Designing a nanobody against a DksA/TraR zinc finger protein

A lysine near the end of a helix is the landmark of this site, with the nanobody's CDR3 gathered around it. It belongs to the target, a DksA/TraR C4-type zinc finger domain-containing protein from the Patescibacteria group.

Target sequence: MTIDYQHFKEKLEKEKKLLEEELEKVGRRNPDNPSDWEATPPADRDSSSQADENIAADNIEAYENNEAILNTLETRYNDLKSGLDKIKHGVYGLCQVCQEEIEAERLEANPSARTCKQHME

Starting nanobody: QVQLQESGGGLVQPGGSLRLSCAASGFTISDYSMSWVRQAPGEGREWVSYINALDGALYYARSVKGRFTIARDNVKNTLYLLMDSLKSDDTAVYYCARSDPDDDVDDFEGHWGQGTQVTVSS

A model of the two together, with the target as the first chain:
């Protein structure tokens, strides 16, 4: 059965938009490359002004935590963008190993699936 | 500035072989998914082959699978389409294409070269 590109485009775009909201909590778009994200200081990084070396150390650790979260979110974000890119190129929903259509129920559960059930790994 | 330049087309007999090249400038070819698309006279554009940026997964249209090979040379920043066992049905202008990551799917313009003519005739 032919894969319903419009349905999966809408799912991918919806998930991408939700993920952009999460990315804004830990990062920002790179001003020189808006397709890319960079970590920002956590929201509780304030200028409480008692700040000294202890506050600076806490902020560095919080930065590292946000960077780890950002990396995980960016991986998912790139998967969603890759799915939309495949729709643009007419190859969405094809197994990367055998090029047969990925099962509809598998795509419904994970619109970013790259392999059919037979080639799952 | 993003530019794509196709070359390598020409006149060839059935059963012959050609290698098409797509020289890219203004971007690193390994960072983007790329495709070959062709347009026969009086026909719409038909995708031919695709290579994924991240994992290098390769896809081919059923009409060319087993005869055509898509490849990249990251040192030369060039995409190739190696065509074997050419048939008259393969006569078309061949284009390479790159998506822009920021383009909306509905408004996809992509970056395309000007194409290279392949003619298969006895």
């Amino acid at each position: 059965m032919t894969i319903d590109y419009q349905h999966f485009k809408e799912k991918l775009e919806k998930e991408k938009k939700l993920l952009e909201e999460e990315l804004e909590k830990v990062g920002r778009r790179n001003p020189d490359n808006p397709s890319d994200w960079e970590a920002t200081p956590p929201a509780d990084r304030d200028s409480s002004s008692q700040a000294d070396e202890n506050i600076a150390a806490d902020n560095i650790e919080a930065y590292e935590n946000n960077e780890a979260i950002l990396n995980t979110l960016e991986t998912r974000y790139n998967d969603l963008k890759s799915g939309l890119d495949k729709i643009k190129h007419g190859v969405y929903g094809l197994c990367q190993v055998c090029q047969e259509e990925i099962e509809a129920e598998r795509l419904e559960a994970n619109p970013s699936a790259r392999t059919c059930k037979q080639h799952m790994e | 500035q993003v530019q794509l330049q196709e070359s390598g087309g020409g006149l060839v007999q059935p059963g012959g072989s050609l290698r098409l090249s797509c020289a890219a400038s203004g971007f690193t070819i390994s960072d983007y998914s790329m495709s070959w698309v062709r347009q026969a006279p009086g026909e719409g554009r038909e995708w031919v082959s695709y290579i994924n940026a991240l994992d290098g997964a390769l896809y081919y249209a059923r009409s060319v699978k087993g005869r055509f090979t898509i490849a990249r040379d990251n040192v030369k920043n060039t995409l190739y389409l190696l065509m074997d066992s050419l048939k008259s049905d393969d006569t078309a202008v061949y284009y390479c294409a790159r998506s822009d990551p920021d383009d909306d799917v509905d408004d996809f313009e992509g970056h395309w070269g000007q194409g290279t003519q392949v003619t298969v005739s006895s």

Every structure and binding outcome here comes from computation rather than experiment. Numbering is sequential along each chain, not by an antibody scheme.

That lysine is target Lys88. Nearby, CDR2 lies across target Asp85, Lys86 and His89 and follows the loop from Val91 to Gln99. Each step makes one or more swaps in the best design so far, the reference, and is compared with it.

Step 1. Y59S in CDR2 decreases predicted affinity. Tyr59 lies against target Val91, Leu94, Gln96 and Gln99 and hydrogen bonds to the Leu94 backbone. With serine the complex has no reliable pose, plausibly because so short a side chain cannot cover that loop.

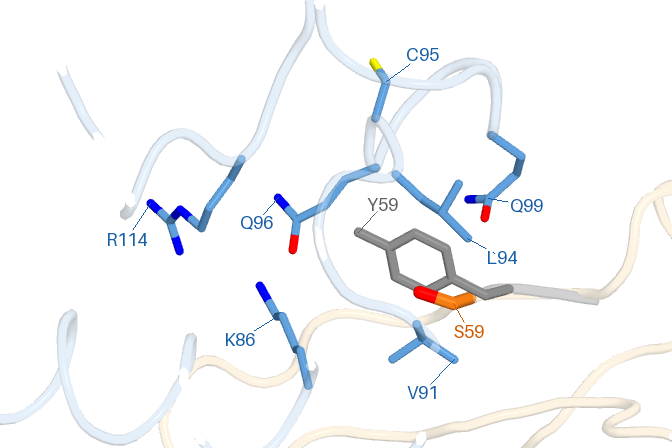
Y59S, with the old side chain gray, the new one orange and target residues, including Val91, Leu94, Gln96 and Gln99, blue. In every panel, a dashed line is a polar contact in that particular model; a bond that most other predictions lack is treated as absent in the text.

Step 2. N52Y, also in CDR2, is predicted to be harmful. Asn52 only grazes target Ser82 and Lys86, so there is little direct contact to lose. A ring may not fit here, but the variant's placement is too uncertain to tell.

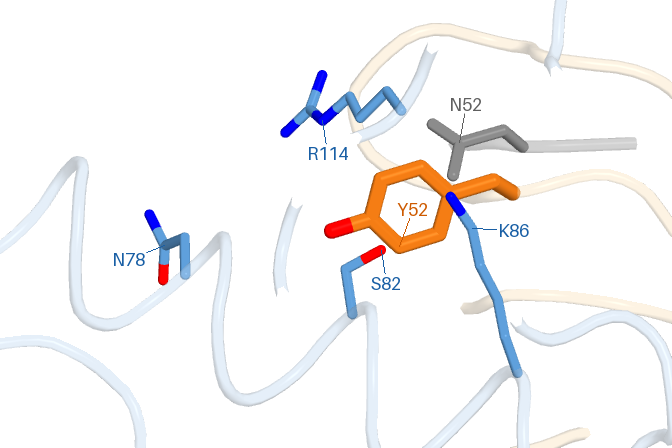
N52Y beside target Asn78, Ser82, Lys86 and Arg114.

Step 3. Y50I, at the start of CDR2, underperforms in silico. Tyr50 hydrogen bonds to target Asp85 while resting on Lys86, His89 and Val91. Isoleucine offers neither hydroxyl nor flat ring, which may be why no dependable pose emerges.

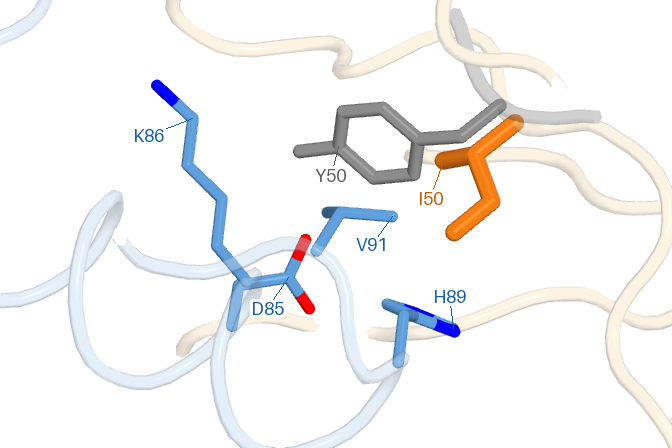
Y50I with target Asp85, Lys86, His89 and Val91.

Step 4. D103E in CDR3 brings a predicted gain and becomes the reference. Either residue makes a backbone hydrogen bond with target Lys88. Glutamate carries the same charge one methylene farther out, but the contacts do not explain the improvement.

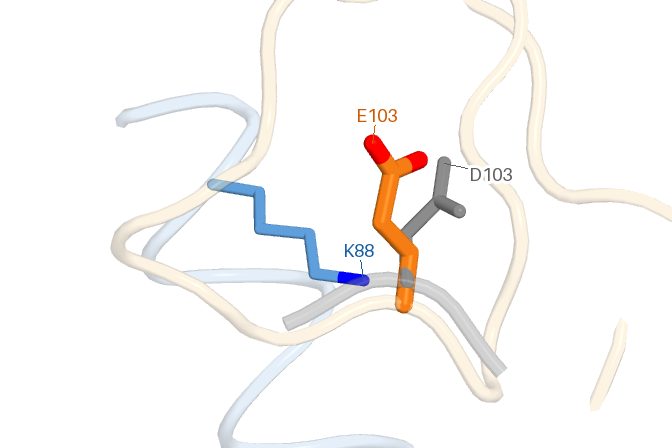
D103E next to target Lys88.

Step 5. D55G in CDR2 gives a predicted loss. In the reference, Asp55 hydrogen bonds to target Ser82 and forms salt bridges with Lys86 and Arg114; glycine holds no lasting contact. The binder's Tyr50, Asn52 and Leu54 also lose contacts, suggesting that the surrounding loop loosens.

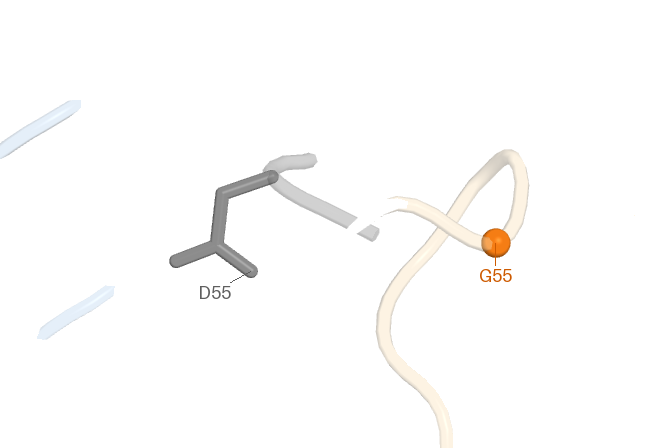
D55G, with the old binder overlaid on the new pose and no target residue near enough to draw.

Step 6. Predicted affinity decreases with D100N in CDR3. The backbone hydrogen bond to target Lys88 survives, but binder Val105 leaves target Lys9 and Leu84, and binder Leu58 loses its bond to target Gln99. Removing the charge may act indirectly, by shifting how the loops sit.

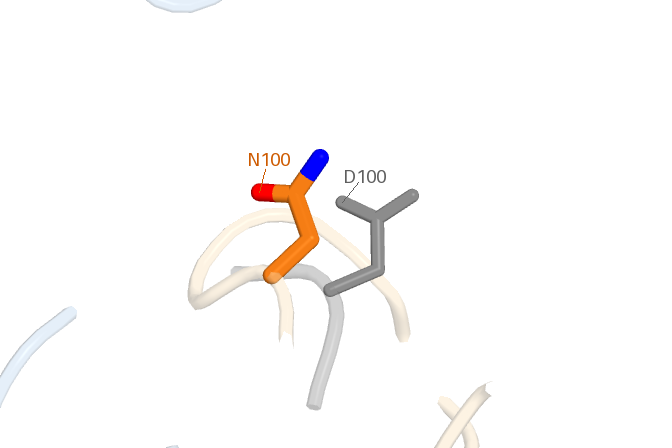
D100N, with no target residue close enough to show.

Step 7. Y59H/S99A, spanning CDR2 and CDR3, produces a large predicted loss. Tyr59 covers the target loop around Leu94, while Ser99 hydrogen bonds to target Asp85 and His89. Histidine is a smaller ring and alanine lacks the hydroxyl, but the variant cannot be placed reliably and the two effects cannot be separated.

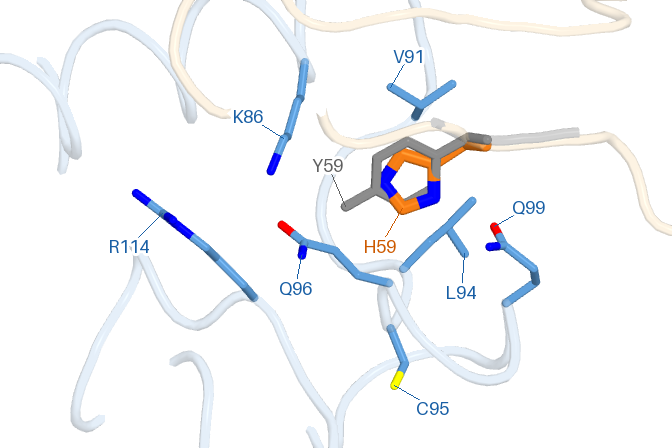
Y59H among target residues including Lys86, Val91, Leu94 and Gln99.

Step 8. D55N/D107E outperforms the reference in silico, and both swaps carry forward. Asn55 trades the aspartate's contacts with target Ser82, Lys86 and Arg114 for a hydrogen bond to Gln96. CDR3 position 107 has no stable partner either way. Framework Arg62 gains a salt bridge to target Glu100, while binder Tyr59 loses its bond to the target's Leu94 backbone. The binder seems to settle differently, though neither swap can be credited alone.

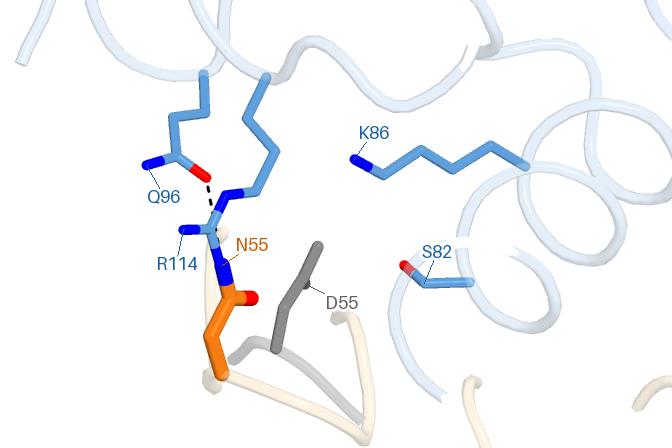
D55N with target Ser82, Lys86, Gln96 and Arg114.

Step 9. With N55D/E109F, predicted affinity decreases sharply. Asp55 returns to target Ser82, Lys86 and Arg114, and CDR3 position 109 stays without a steady partner. Despite some new packing elsewhere, binder Ser35 and Ser99 lose contacts with target His89, and binder Glu103 loses its bond to target Lys88. A disturbed hold on the helix end is a plausible cause, traceable to either swap or both.

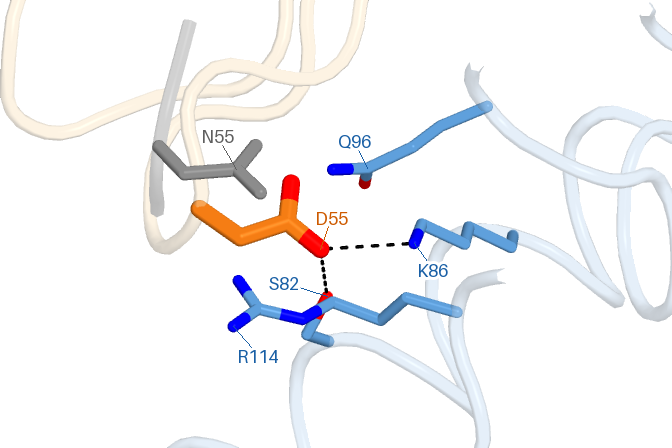
N55D with target Ser82, Lys86, Gln96 and Arg114.

Step 10. D100S/F108P, both in CDR3, is predicted to be very harmful. Asp100 makes a backbone hydrogen bond with target Lys88 and Phe108 leans against it, whereas their replacements hardly reach it. The binder's Glu103 and Val105 let go of it too, so the pair appears to dismantle the cradle around this lysine.

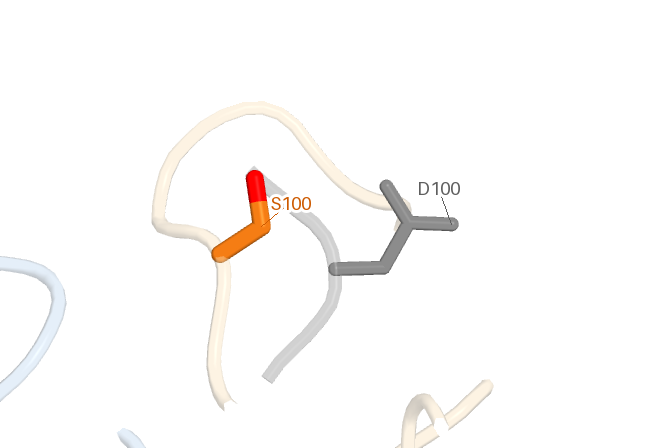
D100S, with no target residue within drawing range.

Step 11. L54W in CDR2 increases predicted affinity and joins the reference. Leucine touches target Asn78 and Ser82; tryptophan keeps those and extends to Lys81 and Asp85. The broad indole probably suits this spot because it can lie across successive helical turns, where even polar side chains offer carbon to rest on.

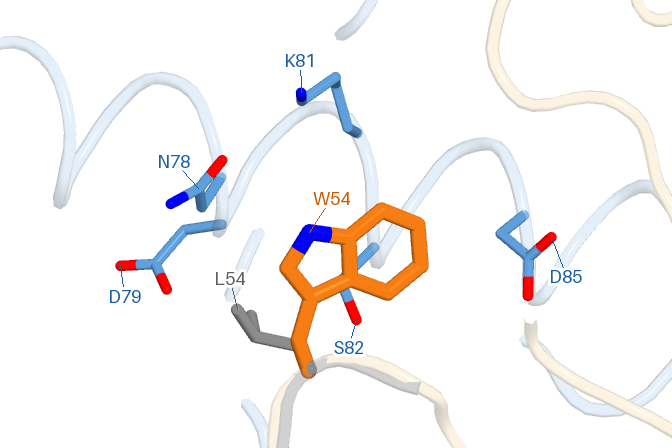
L54W against target Asn78, Asp79, Lys81, Ser82 and Asp85.

Step 12. F108P alone is a predicted loss. The phenyl ring's contact with target Lys88 disappears, and proline, which also restricts the backbone, supplies no steady replacement. This swap therefore probably accounts for part of the larger drop in step 10.

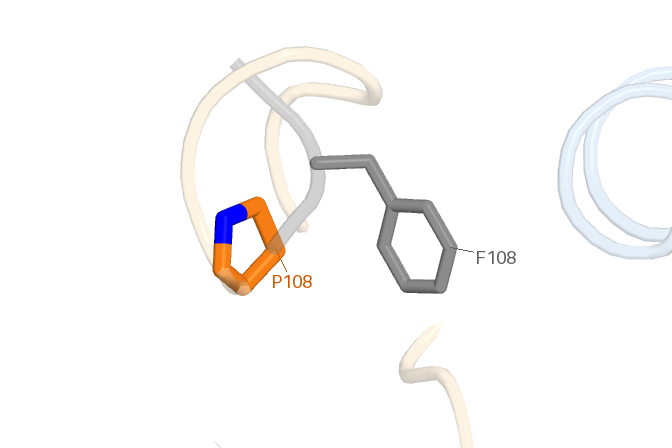
F108P, with the old binder superposed on the new pose and no target residue near enough to draw.

Step 13. V105I/G110L in CDR3 is predicted to be helpful, and the pair enters the reference. Ile105 keeps valine's contacts with target Lys9, Leu84 and Lys88 and adds Glu13 and Ile87. Leu110 settles against target Lys88 and His89, where glycine had no lasting contact, and framework Trp47 now reaches target Leu94. Both swaps add nonpolar surface, so this step alone cannot apportion the gain.

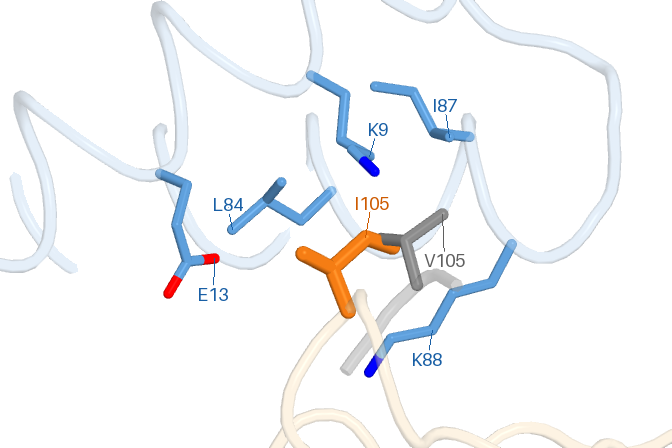
V105I among target Lys9, Glu13, Leu84, Ile87 and Lys88.

Step 14. W54K underperforms badly in silico. Where tryptophan spans the target helix from Asn78 to Asp85, lysine merely brushes Asn78. Binder Tyr50 and Asn52 also lose their hydrogen bonds to target Asp85 and Ser82, respectively. A thin, flexible chain probably cannot replace the ring, and its charge may be unwelcome near target Lys81.

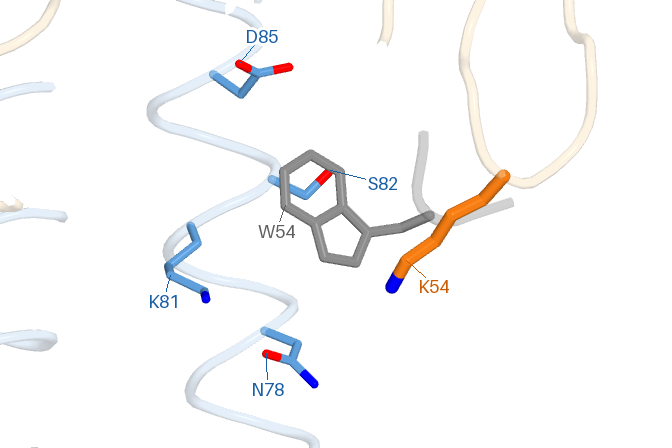
W54K beside target Asn78, Asp79, Lys81, Ser82 and Asp85.

Step 15. I105V is predicted to be harmless, performing about the same, and the reference keeps isoleucine. Valine gives up target Glu13 and Ile87 but retains Lys9, Leu84 and Lys88. Those extra contacts apparently matter little, which points to Leu110 as the main source of the gain in step 13.

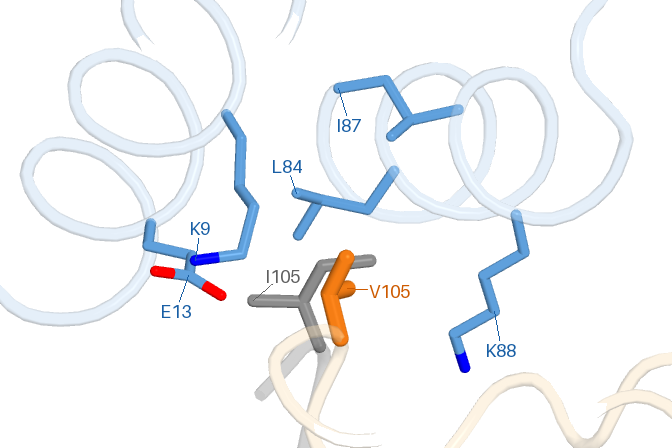
I105V with target Lys9, Glu13, Leu84, Ile87 and Lys88.

Step 16. A57G/I105V decreases predicted affinity. Valine makes the same contacts as in step 15, where it is neutral, so the CDR2 swap is the likely cause. Ala57 sits against target Gln96, which glycine scarcely meets; the missing methyl or a more flexible backbone could explain the cost.

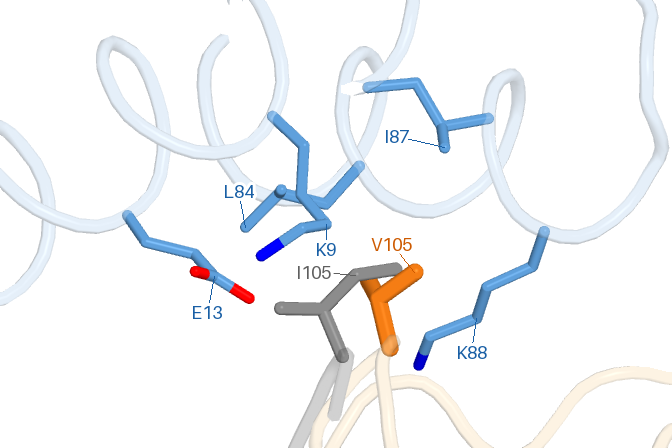
I105V in this paired swap, near target Lys9, Glu13, Leu84, Ile87 and Lys88.

Step 17. A large predicted loss follows Y50N. Asparagine hydrogen bonds to target His89 and still touches Val91, but forfeits tyrosine's bond to Asp85 and its contact with Lys86. Over in CDR3, Asp106 loses its salt bridge to target Lys9. Together with step 3, this suggests that neither a smaller nonpolar nor a smaller polar residue can stand in for tyrosine.

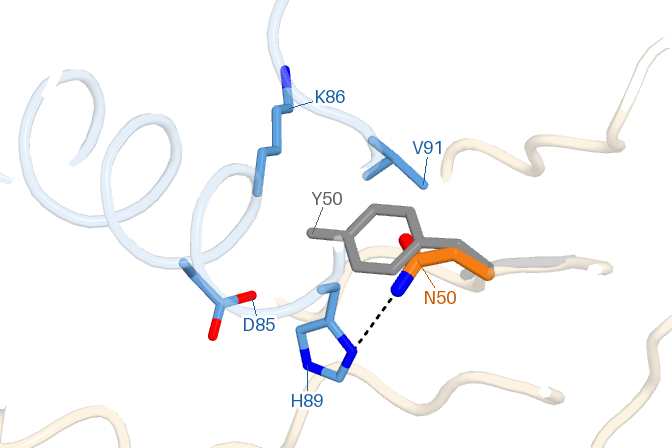
Y50N beside target Asp85, Lys86, His89 and Val91.

Step 18. W54L/E103D underperforms the reference in silico. Leu54 retains only target Asn78 from the tryptophan's footprint, and Asp103 just skims target Lys88, without the backbone bond. Each reversion undoes an earlier gain, so both may contribute.

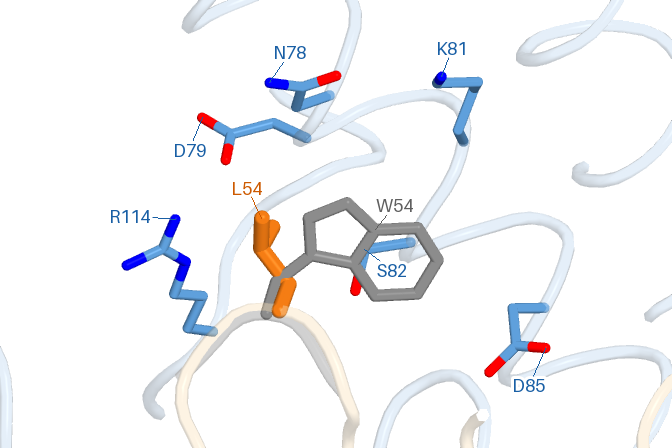
W54L with target residues including Asn78, Lys81, Ser82 and Asp85.

The best design overall is the reference from step 13, carrying L54W/D55N/D103E/V105I/D107E/G110L. It far outperforms the starting nanobody in silico, and its interface is modelled with confidence.

Final nanobody: QVQLQESGGGLVQPGGSLRLSCAASGFTISDYSMSWVRQAPGEGREWVSYINAWNGALYYARSVKGRFTIARDNVKNTLYLLMDSLKSDDTAVYYCARSDPDEDIDEFELHWGQGTQVTVSS

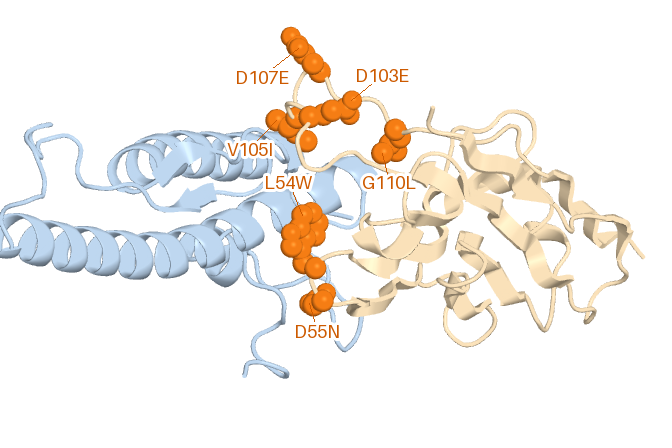
The whole final complex, with the target pale blue, the binder pale orange and side chains that differ from the start as orange spheres.

The predictions favor a binder that covers the target helix from Asn78 to His89 and the loop beyond it. In CDR2, that means tyrosine at 50 to reach target Asp85, tryptophan at 54 along the helix, alanine over glycine at 57, and tyrosine at 59 across the loop. Asparagine serves at 52 and 55, although its advantage at 55 appears only alongside D107E.

In CDR3, they favor surrounding target Lys88 and His89: Asp100 and Glu103 for backbone hydrogen bonds, Phe108 and Leu110 for nonpolar cover, and either valine or isoleucine at 105. Binder Ser99 and CDR1 Ser35 add hydrogen bonds to the histidine. They disfavor shrinking the aromatics, a bulky ring at 52, lysine at 54, glycine at 55 or 57, neutralizing Asp100, and proline at 108.